Designing a nanobody against an EthD domain-containing protein

The target is an EthD domain-containing protein from Pleosporales.

Target sequence: MTTTPAKPGVIVTVLYKRTPNLHFNLSYYLSHHFPLAKKLWEPHGMTDGYMVVPKPDSEFAYTVTMHWKDIQAWEEATGDQEEMAELTGDVKNFTNEMPVFVVGNVVS

Starting nanobody, numbered sequentially along its chain: QVQLVESGGGLVQVGGSLRLSCVVSGSQFSNMHAGWYRQAPGKRREMVADISGFGRTKYAGSVKGRFTISRDNAKKTSYLQMNNVKPEDTGVYYCRLALLPDYWGQGTQVTVSS

A model of the two together, with the target as the first chain:
Amino acid sequence: MTTTPAKPGVIVTVLYKRTPNLHFNLSYYLSHHFPLAKKLWEPHGMTDGYMVVPKPDSEFAYTVTMHWKDIQAWEEATGDQEEMAELTGDVKNFTNEMPVFVVGNVVS
Amino acid sequence: QVQLVESGGGLVQVGGSLRLSCVVSGSQFSNMHAGWYRQAPGKRREMVADISGFGRTKYAGSVKGRFTISRDNAKKTSYLQMNNVKPEDTGVYYCRLALLPDYWGQGTQVTVSS
Repeated sequence: MTTTPAKPGVIVTVLYKRTPNLHFNLSYYLSHHFPLAKKLWEPHGMTDGYMVVPKPDSEFAYTVTMHWKDIQAWEEATGDQEEMAELTGDVKNFTNEMPVFVVGNVVS
Repeated sequence: QVQLVESGGGLVQVGGSLRLSCVVSGSQFSNMHAGWYRQAPGKRREMVADISGFGRTKYAGSVKGRFTISRDNAKKTSYLQMNNVKPEDTGVYYCRLALLPDYWGQGTQVTVSS
């Protein structure tokens, strides 16, 4: 117990809906967007992230689960206007789908 | 078809008060930063106030203590309460809804007259 990192205080789940006209360039996401997000957000307290491809019949084509130290870390990262502009400006390079965010405190 | 509809702009006397509202439709709201920016003629658009999804606020130094940002997540609305307005507060005020993606309203004029 004492030698491992504390479990995350906040988990953020990013959801990309499966739509008829979905474009999602997974190769670009993995090689560019995900490393960019890690570079910008890890110094603020993002401790881990997982890109997930759900089952083909899921209503979500892709999801990303991010672990954050606490809510302050998430809010500092998303409040950095220059870094957020860099991240938002890159979204058009891998998808035409607007993500949905679920942000929540870890309770167990 | 995300829409940000601003209201509450107009003329206000120096020292007076004005409340701006921004109603959001077509998008999630509660997890996003809601913000207000302003632009005076010949100047760059500047941040006035921002409120995070969990309620943390930030203010420009020039408005701190006079303006208050708030939000009502059930109504998908952000508010900017402008008190003790000054001539330098004149400009077009834009609401912003940001996380990923980033959305802007069309702007509402605020004119402070003596």

All structures and binding effects here are model predictions, and experiments might show something different.

1. The binder's Pro101, in CDR3, rests against the target's Met98. What does Pro101→Ser do? Result: Computed binding goes up sharply, and this variant becomes the parent. Serine still meets Met98, while the binder's Leu100 now reaches the target's Trp41. Binder Ser52 loses its packing against target Glu75. Removing the rigid proline ring may let CDR3 settle more snugly.

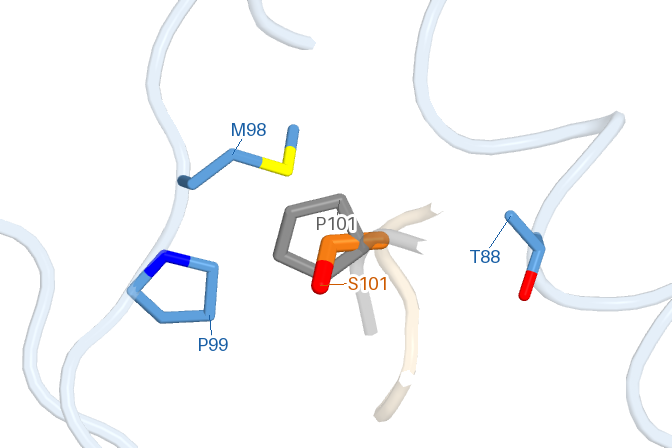
Pro101→Ser near target Thr88, Met98 and Pro99, with the old side chain gray, the new one orange and target residues blue. Here and below, any dashes link polar atoms that lie close in one sampled model; the discussion ignores those that don't recur across predictions.

2. In CDR2, Lys58 hydrogen-bonds to the backbone of the target's Gly79. How does Lys58→Leu fare? Result: The mutation is predicted to be tolerated, with essentially no change, and the parent stays. Leucine makes no lasting target contact. The lysine's bond seems worth little, perhaps because water can easily replace it.

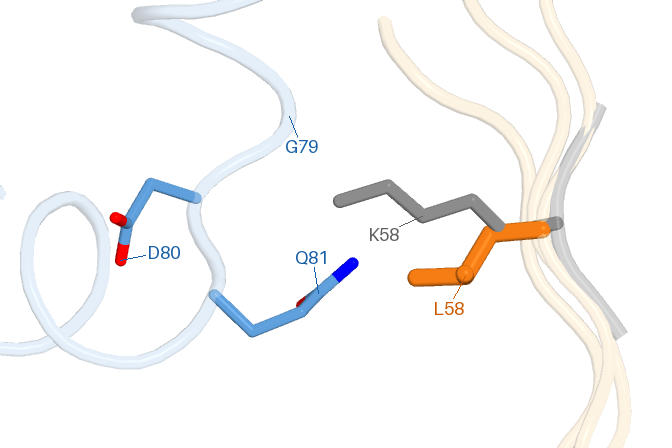
Lys58→Leu beside target Gly79, Asp80 and Gln81.

3. Gln28, in CDR1, lies against the target's Phe101 and hydrogen-bonds to its backbone. What follows from Gln28→Asn? Result: The variant scores far below the parent and is dropped. The model finds no reliable binding arrangement. Asparagine keeps the amide but is one carbon shorter, so it may fall short of the target's strand.

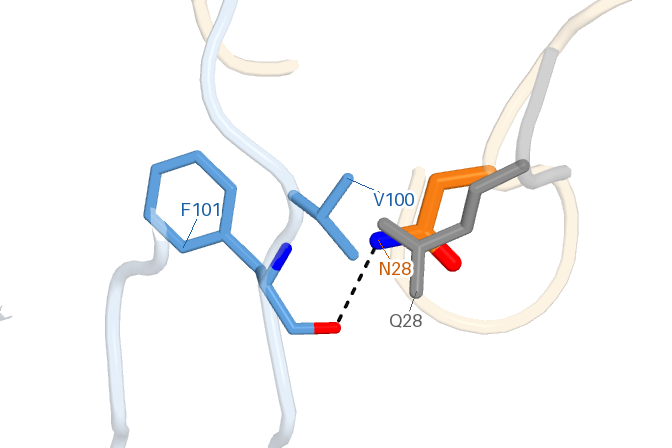
Gln28→Asn beside target Val100 and Phe101.

4. Arg56, in CDR2, grazes the target's Gln72, Glu75 and Glu76, while Tyr103, in CDR3, leans on the target's Met98. What happens with Arg56→Leu plus Tyr103→Asp? Result: The pair is predicted to be severely damaging and is discarded. Neither new residue holds a contact. The binder's His33 shifts its backbone bonding toward target Glu75 and Gly79, its Phe54 leaves target Val103, and its Leu100 leaves target Trp41. Losing a positive charge near glutamates could hurt, as could replacing a ring with a charge near methionine, and this round cannot separate them.

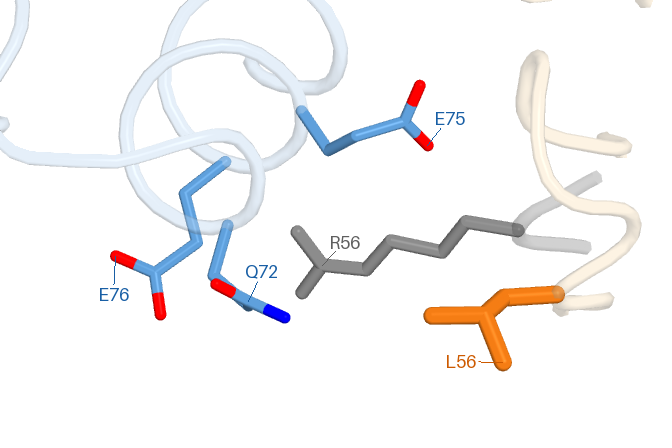
Arg56→Leu beside target Gln72, Glu75 and Glu76.

5. Asp102, in CDR3, only brushes the target's Thr88. Where does Asp102→Asn lead? Result: Computed binding goes down steeply, so aspartate stays. Asparagine brushes Thr88 just as lightly. The binder's Lys58 loses its bond to target Gly79, but round 2 suggests that bond is dispensable, so the contacts leave this drop unexplained.

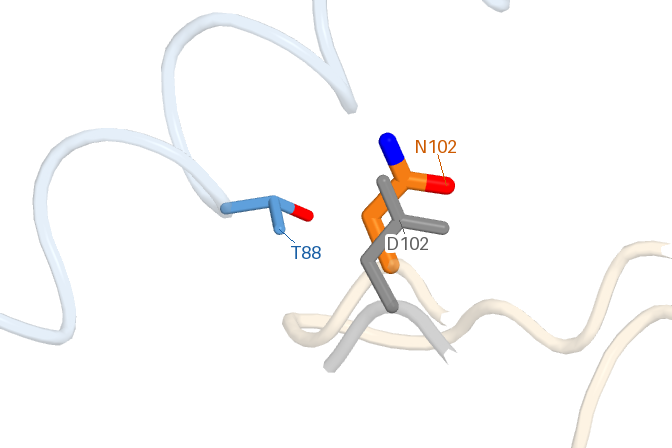
Asp102→Asn near target Thr88.

6. Return to the binder's Gln28, which meets both the side chain and the backbone of target Phe101. What about Gln28→Trp? Result: Tryptophan comes out far behind in the prediction and is not kept. The complex has no dependable modelled arrangement. Since a shorter amide and a bulky ring both lose, the site probably favors glutamine's combination of reach and a slim polar tip.

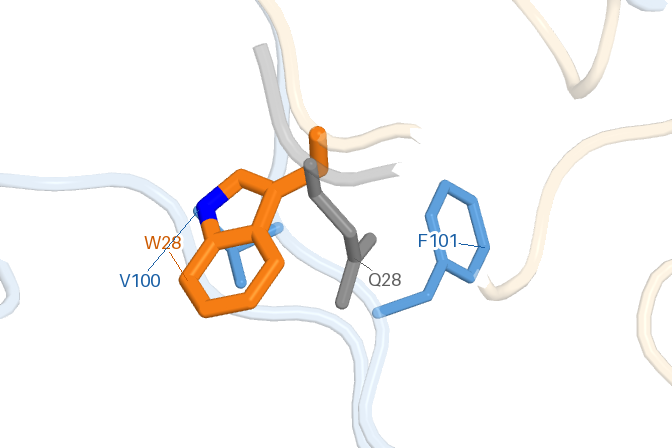
Gln28→Trp beside target Val100 and Phe101.

7. In CDR3, Leu99 contacts the target's Trp74, Thr78 and Phe101, and Leu100 contacts its Trp41, Met84, Leu87 and Phe101. How do Leu99→Phe and Leu100→Arg fare together? Result: They score far below the parent, which remains. Phenylalanine keeps the old partners and adds Met84, but arginine leaves the hydrophobic cluster for target Met98. The binder's His33 and Lys58 also lose hydrogen bonds to the target. A charge is plausibly unwelcome among these oily side chains, though the larger ring may share the blame.

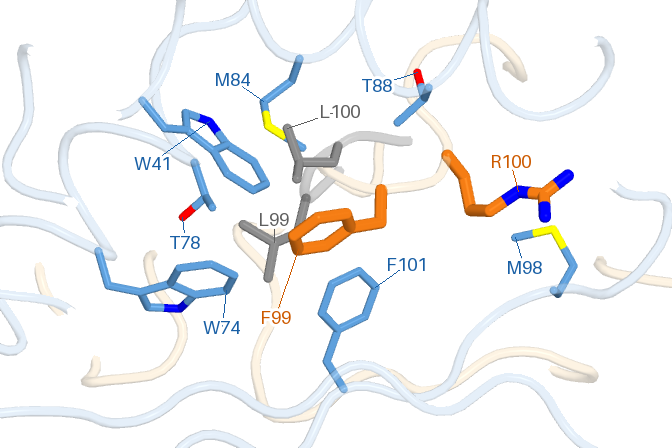
Leu99→Phe and Leu100→Arg near target Trp41, Trp74, Met84 and Phe101, with the old binder overlaid on the new pose.

8. Within CDR2, Ser52 hydrogen-bonds to the target's Glu75, and Lys58 to the backbone of the target's Gly79. What comes of Ser52→Gly with Lys58→Leu? Result: The pair is predicted to be advantageous and becomes the parent. Glycine only skims Glu75 and leucine has no stable partner, but the backbones of binder Gly53, Gly55 and Arg56 now hydrogen-bond to Glu75. Lys58→Leu alone was neutral, which points to the glycine. Removing serine's side chain probably lets the loop cradle the glutamate.

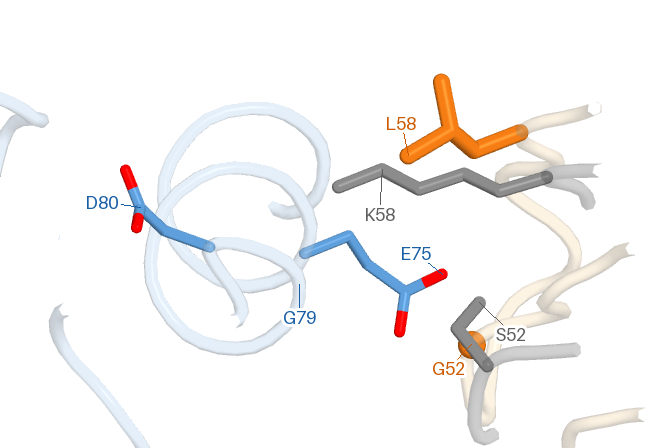
Ser52→Gly and Lys58→Leu near target Glu75, Gly79 and Asp80.

9. Asn31, in CDR1, hydrogen-bonds to the backbone of target Phe101 and sits against target Val103. How does Asn31→Val compare? Result: It comes out ahead in the prediction and is carried forward. Valine gives up the hydrogen bond and keeps the Val103 contact. A nonpolar pairing may be worth more here than the bond, since an amide must shed water to bind.

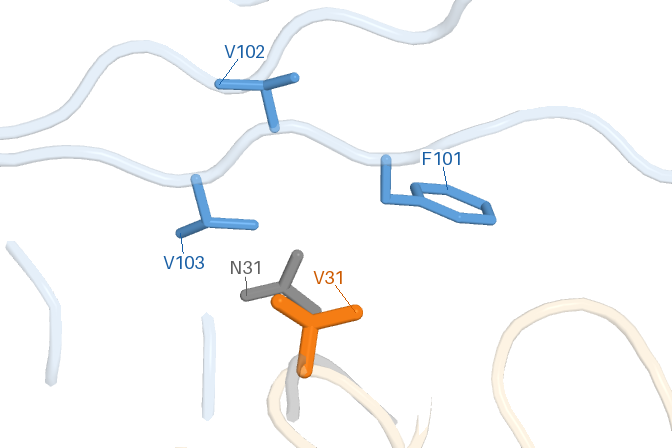
Asn31→Val beside target Phe101, Val102 and Val103.

10. The binder's Gly52 lightly touches target Glu75, and its Leu99 nestles against target Trp74, Thr78 and Phe101. What is the effect of Gly52→Val plus Leu99→Asn? Result: Computed binding goes down heavily, and both are dropped. The model cannot place the binder with certainty. Valine could crowd the loop around Glu75, and asparagine brings a polar group to aromatic rings. Either might be responsible.

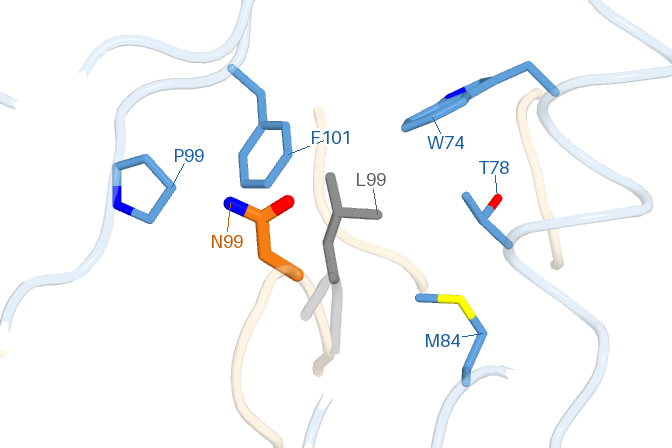
Leu99→Asn overlaid on the parent's pose, near target Trp74, Thr78 and Phe101.

11. Gly53, in CDR2, hydrogen-bonds through its backbone to the target's Glu75. What does Gly53→Tyr bring? Result: The mutation is predicted to be strongly damaging, and glycine stays. The backbone bond survives and the ring gains no partner, so contacts do not account for the loss. The turn may need a conformation that glycine adopts most easily.

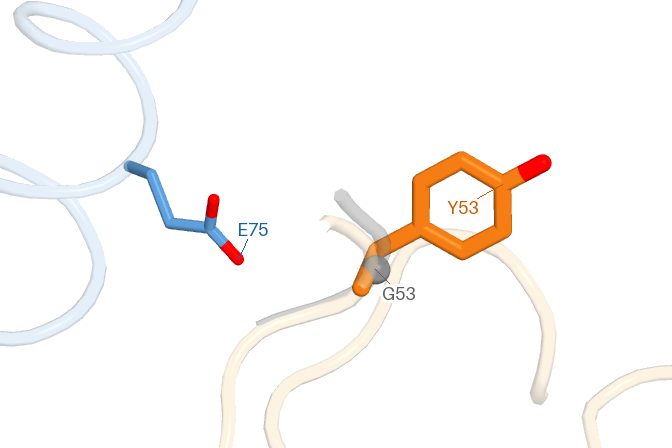
Gly53→Tyr beside target Glu75.

12. His33, in CDR1, both presses against and hydrogen-bonds to the target's Thr78. The binder's Leu100 sits among target Trp41, Met84, Leu87 and Phe101. How do His33→Gln and Leu100→Val perform? Result: The variant falls far behind in the prediction and is set aside. No trustworthy pose emerges. Glutamine lacks histidine's flat ring and valine lacks leucine's reach, but their separate costs are unknown.

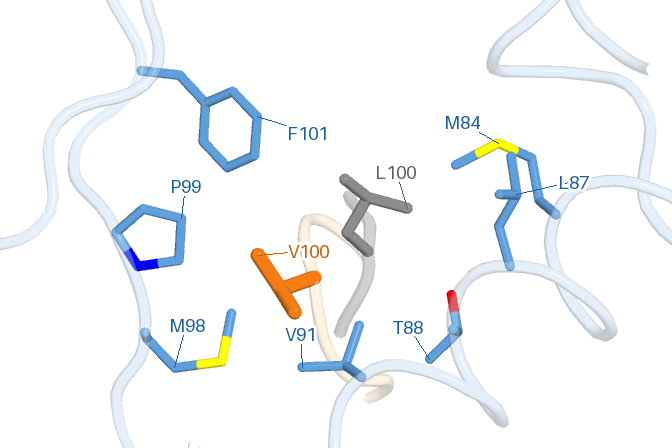
Leu100→Val overlaid on the parent's pose, near target Met84, Leu87, Val91 and Phe101.

13. The binder's Ser101 lies against target Met98. What happens with Ser101→Asn? Result: Asparagine scores below serine, and the parent is unchanged. The Met98 contact persists, so it offers no explanation. With serine ahead of both proline and asparagine, this position may prefer a small residue that leaves the backbone free.

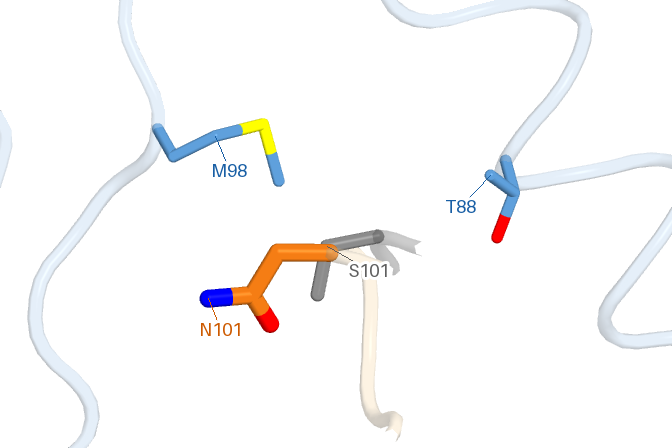
Ser101→Asn near target Thr88 and Met98.

14. The binder's Gly55 makes a backbone hydrogen bond to target Glu75, and its Tyr103 now only grazes target Met98. What do Gly55→Ala and Tyr103→Ile do together? Result: Computed binding goes down markedly, and neither is kept. Alanine loses the bond and isoleucine has no persistent contact. Binder Tyr37 gains packing with target Gln81, but binder Leu100 lets go of target Met84 and Leu87. Both loops seem disturbed, so neither mutation can be singled out.

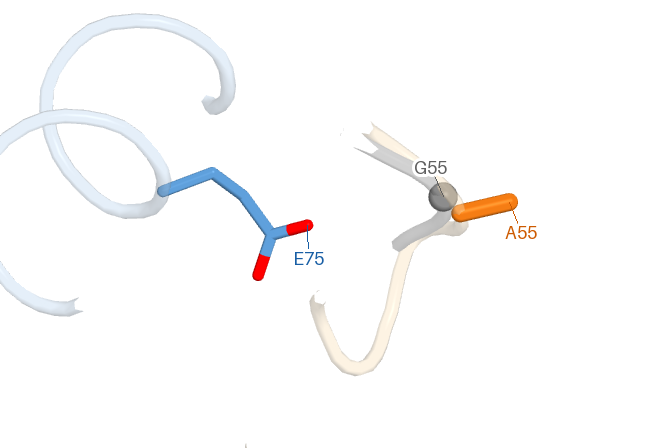
Gly55→Ala beside target Glu75.

15. In the current parent, Gln28 touches target Val100 as well as Phe101, and still bonds to the latter's backbone. How does Gln28→Asn fare in this setting? Result: It is predicted to be damaging, though less so than in round 3, and glutamine stays. Asparagine only skims both residues and makes no hydrogen bond, which supports the idea that length matters.

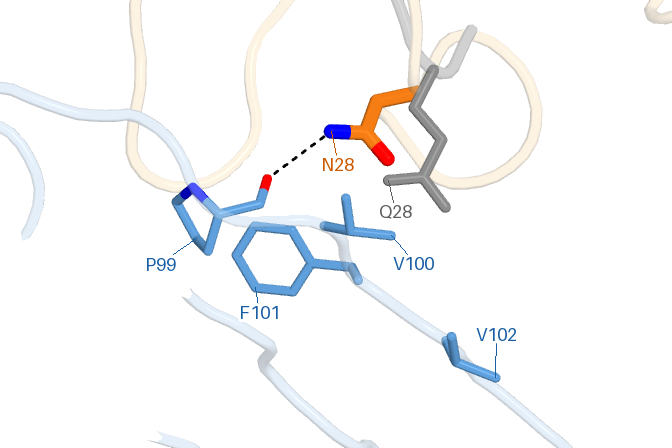
Gln28→Asn along target Pro99, Val100, Phe101 and Val102.

16. The binder's Gly53 bonds through its backbone to target Glu75, and its Leu100 contacts target Trp41, Met84, Leu87 and Phe101. What follows from Gly53→Ser with Leu100→Asn? Result: The pair scores far below the parent and is dropped. The binder's placement becomes uncertain. Serine may strain the turn, while asparagine is probably a poor match for hydrophobic neighbors, and their shares cannot be told apart.

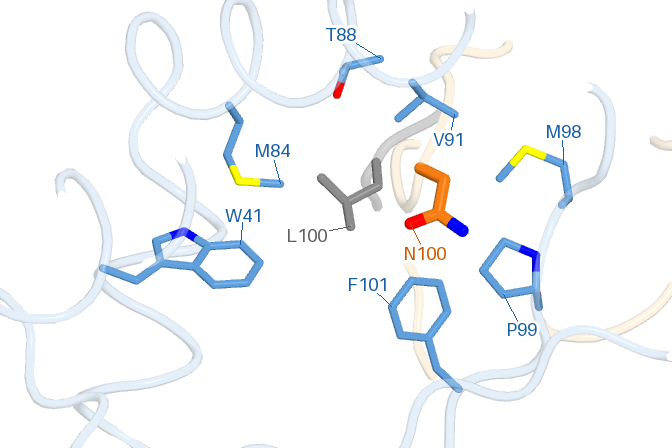
Leu100→Asn overlaid on the parent's pose, near target Trp41, Met84, Val91 and Phe101.

The best design overall is the parent from round 9, carrying Asn31→Val, Ser52→Gly, Lys58→Leu and Pro101→Ser. Its predicted binding is far above that of the start, and its interface is modelled with confidence.

Final sequence: QVQLVESGGGLVQVGGSLRLSCVVSGSQFSVMHAGWYRQAPGKRREMVADIGGFGRTLYAGSVKGRFTISRDNAKKTSYLQMNNVKPEDTGVYYCRLALLSDYWGQGTQVTVSS

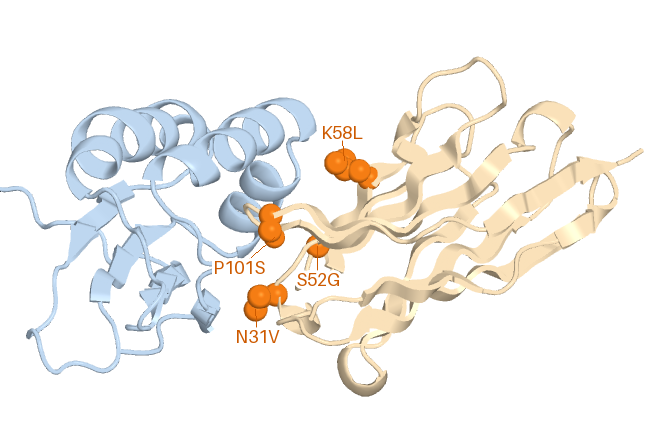
The final complex, with the target pale blue, the binder pale orange and the side chains that differ from the start as orange spheres.

What does this target want from a binder? The predictions favor leucines at binder positions 99 and 100, against the largely hydrophobic surface formed by target Trp41, Trp74, Met84, Leu87 and Phe101. Every replacement there loses, although always alongside another mutation. Next to them, the predictions favor a small serine at 101 and aspartate at 102.

The target's Glu75 appears best held by the backbone of binder residues 53 to 56, with glycines at 52, 53 and 55. Binder Phe54 adds packing against target Ile71 and Val103, and Arg56 lies against target Glu75 and Glu76. Along the target's strand, the predictions favor a long amide at binder position 28 and a small hydrophobe at 31. Binder His33 hydrogen-bonds to target Thr78, and binder Tyr37 and Arg96 to target Gln81, though none is tested alone. Position 58 accepts lysine or leucine.

The predictions argue against a shorter or bulkier residue at 28, proline or asparagine at 101, and removing the charge at 102. More tentatively, they disfavor added bulk in the glycine-rich CDR2 turn, polar or charged side chains at 99 and 100, and replacing the binder's Tyr103.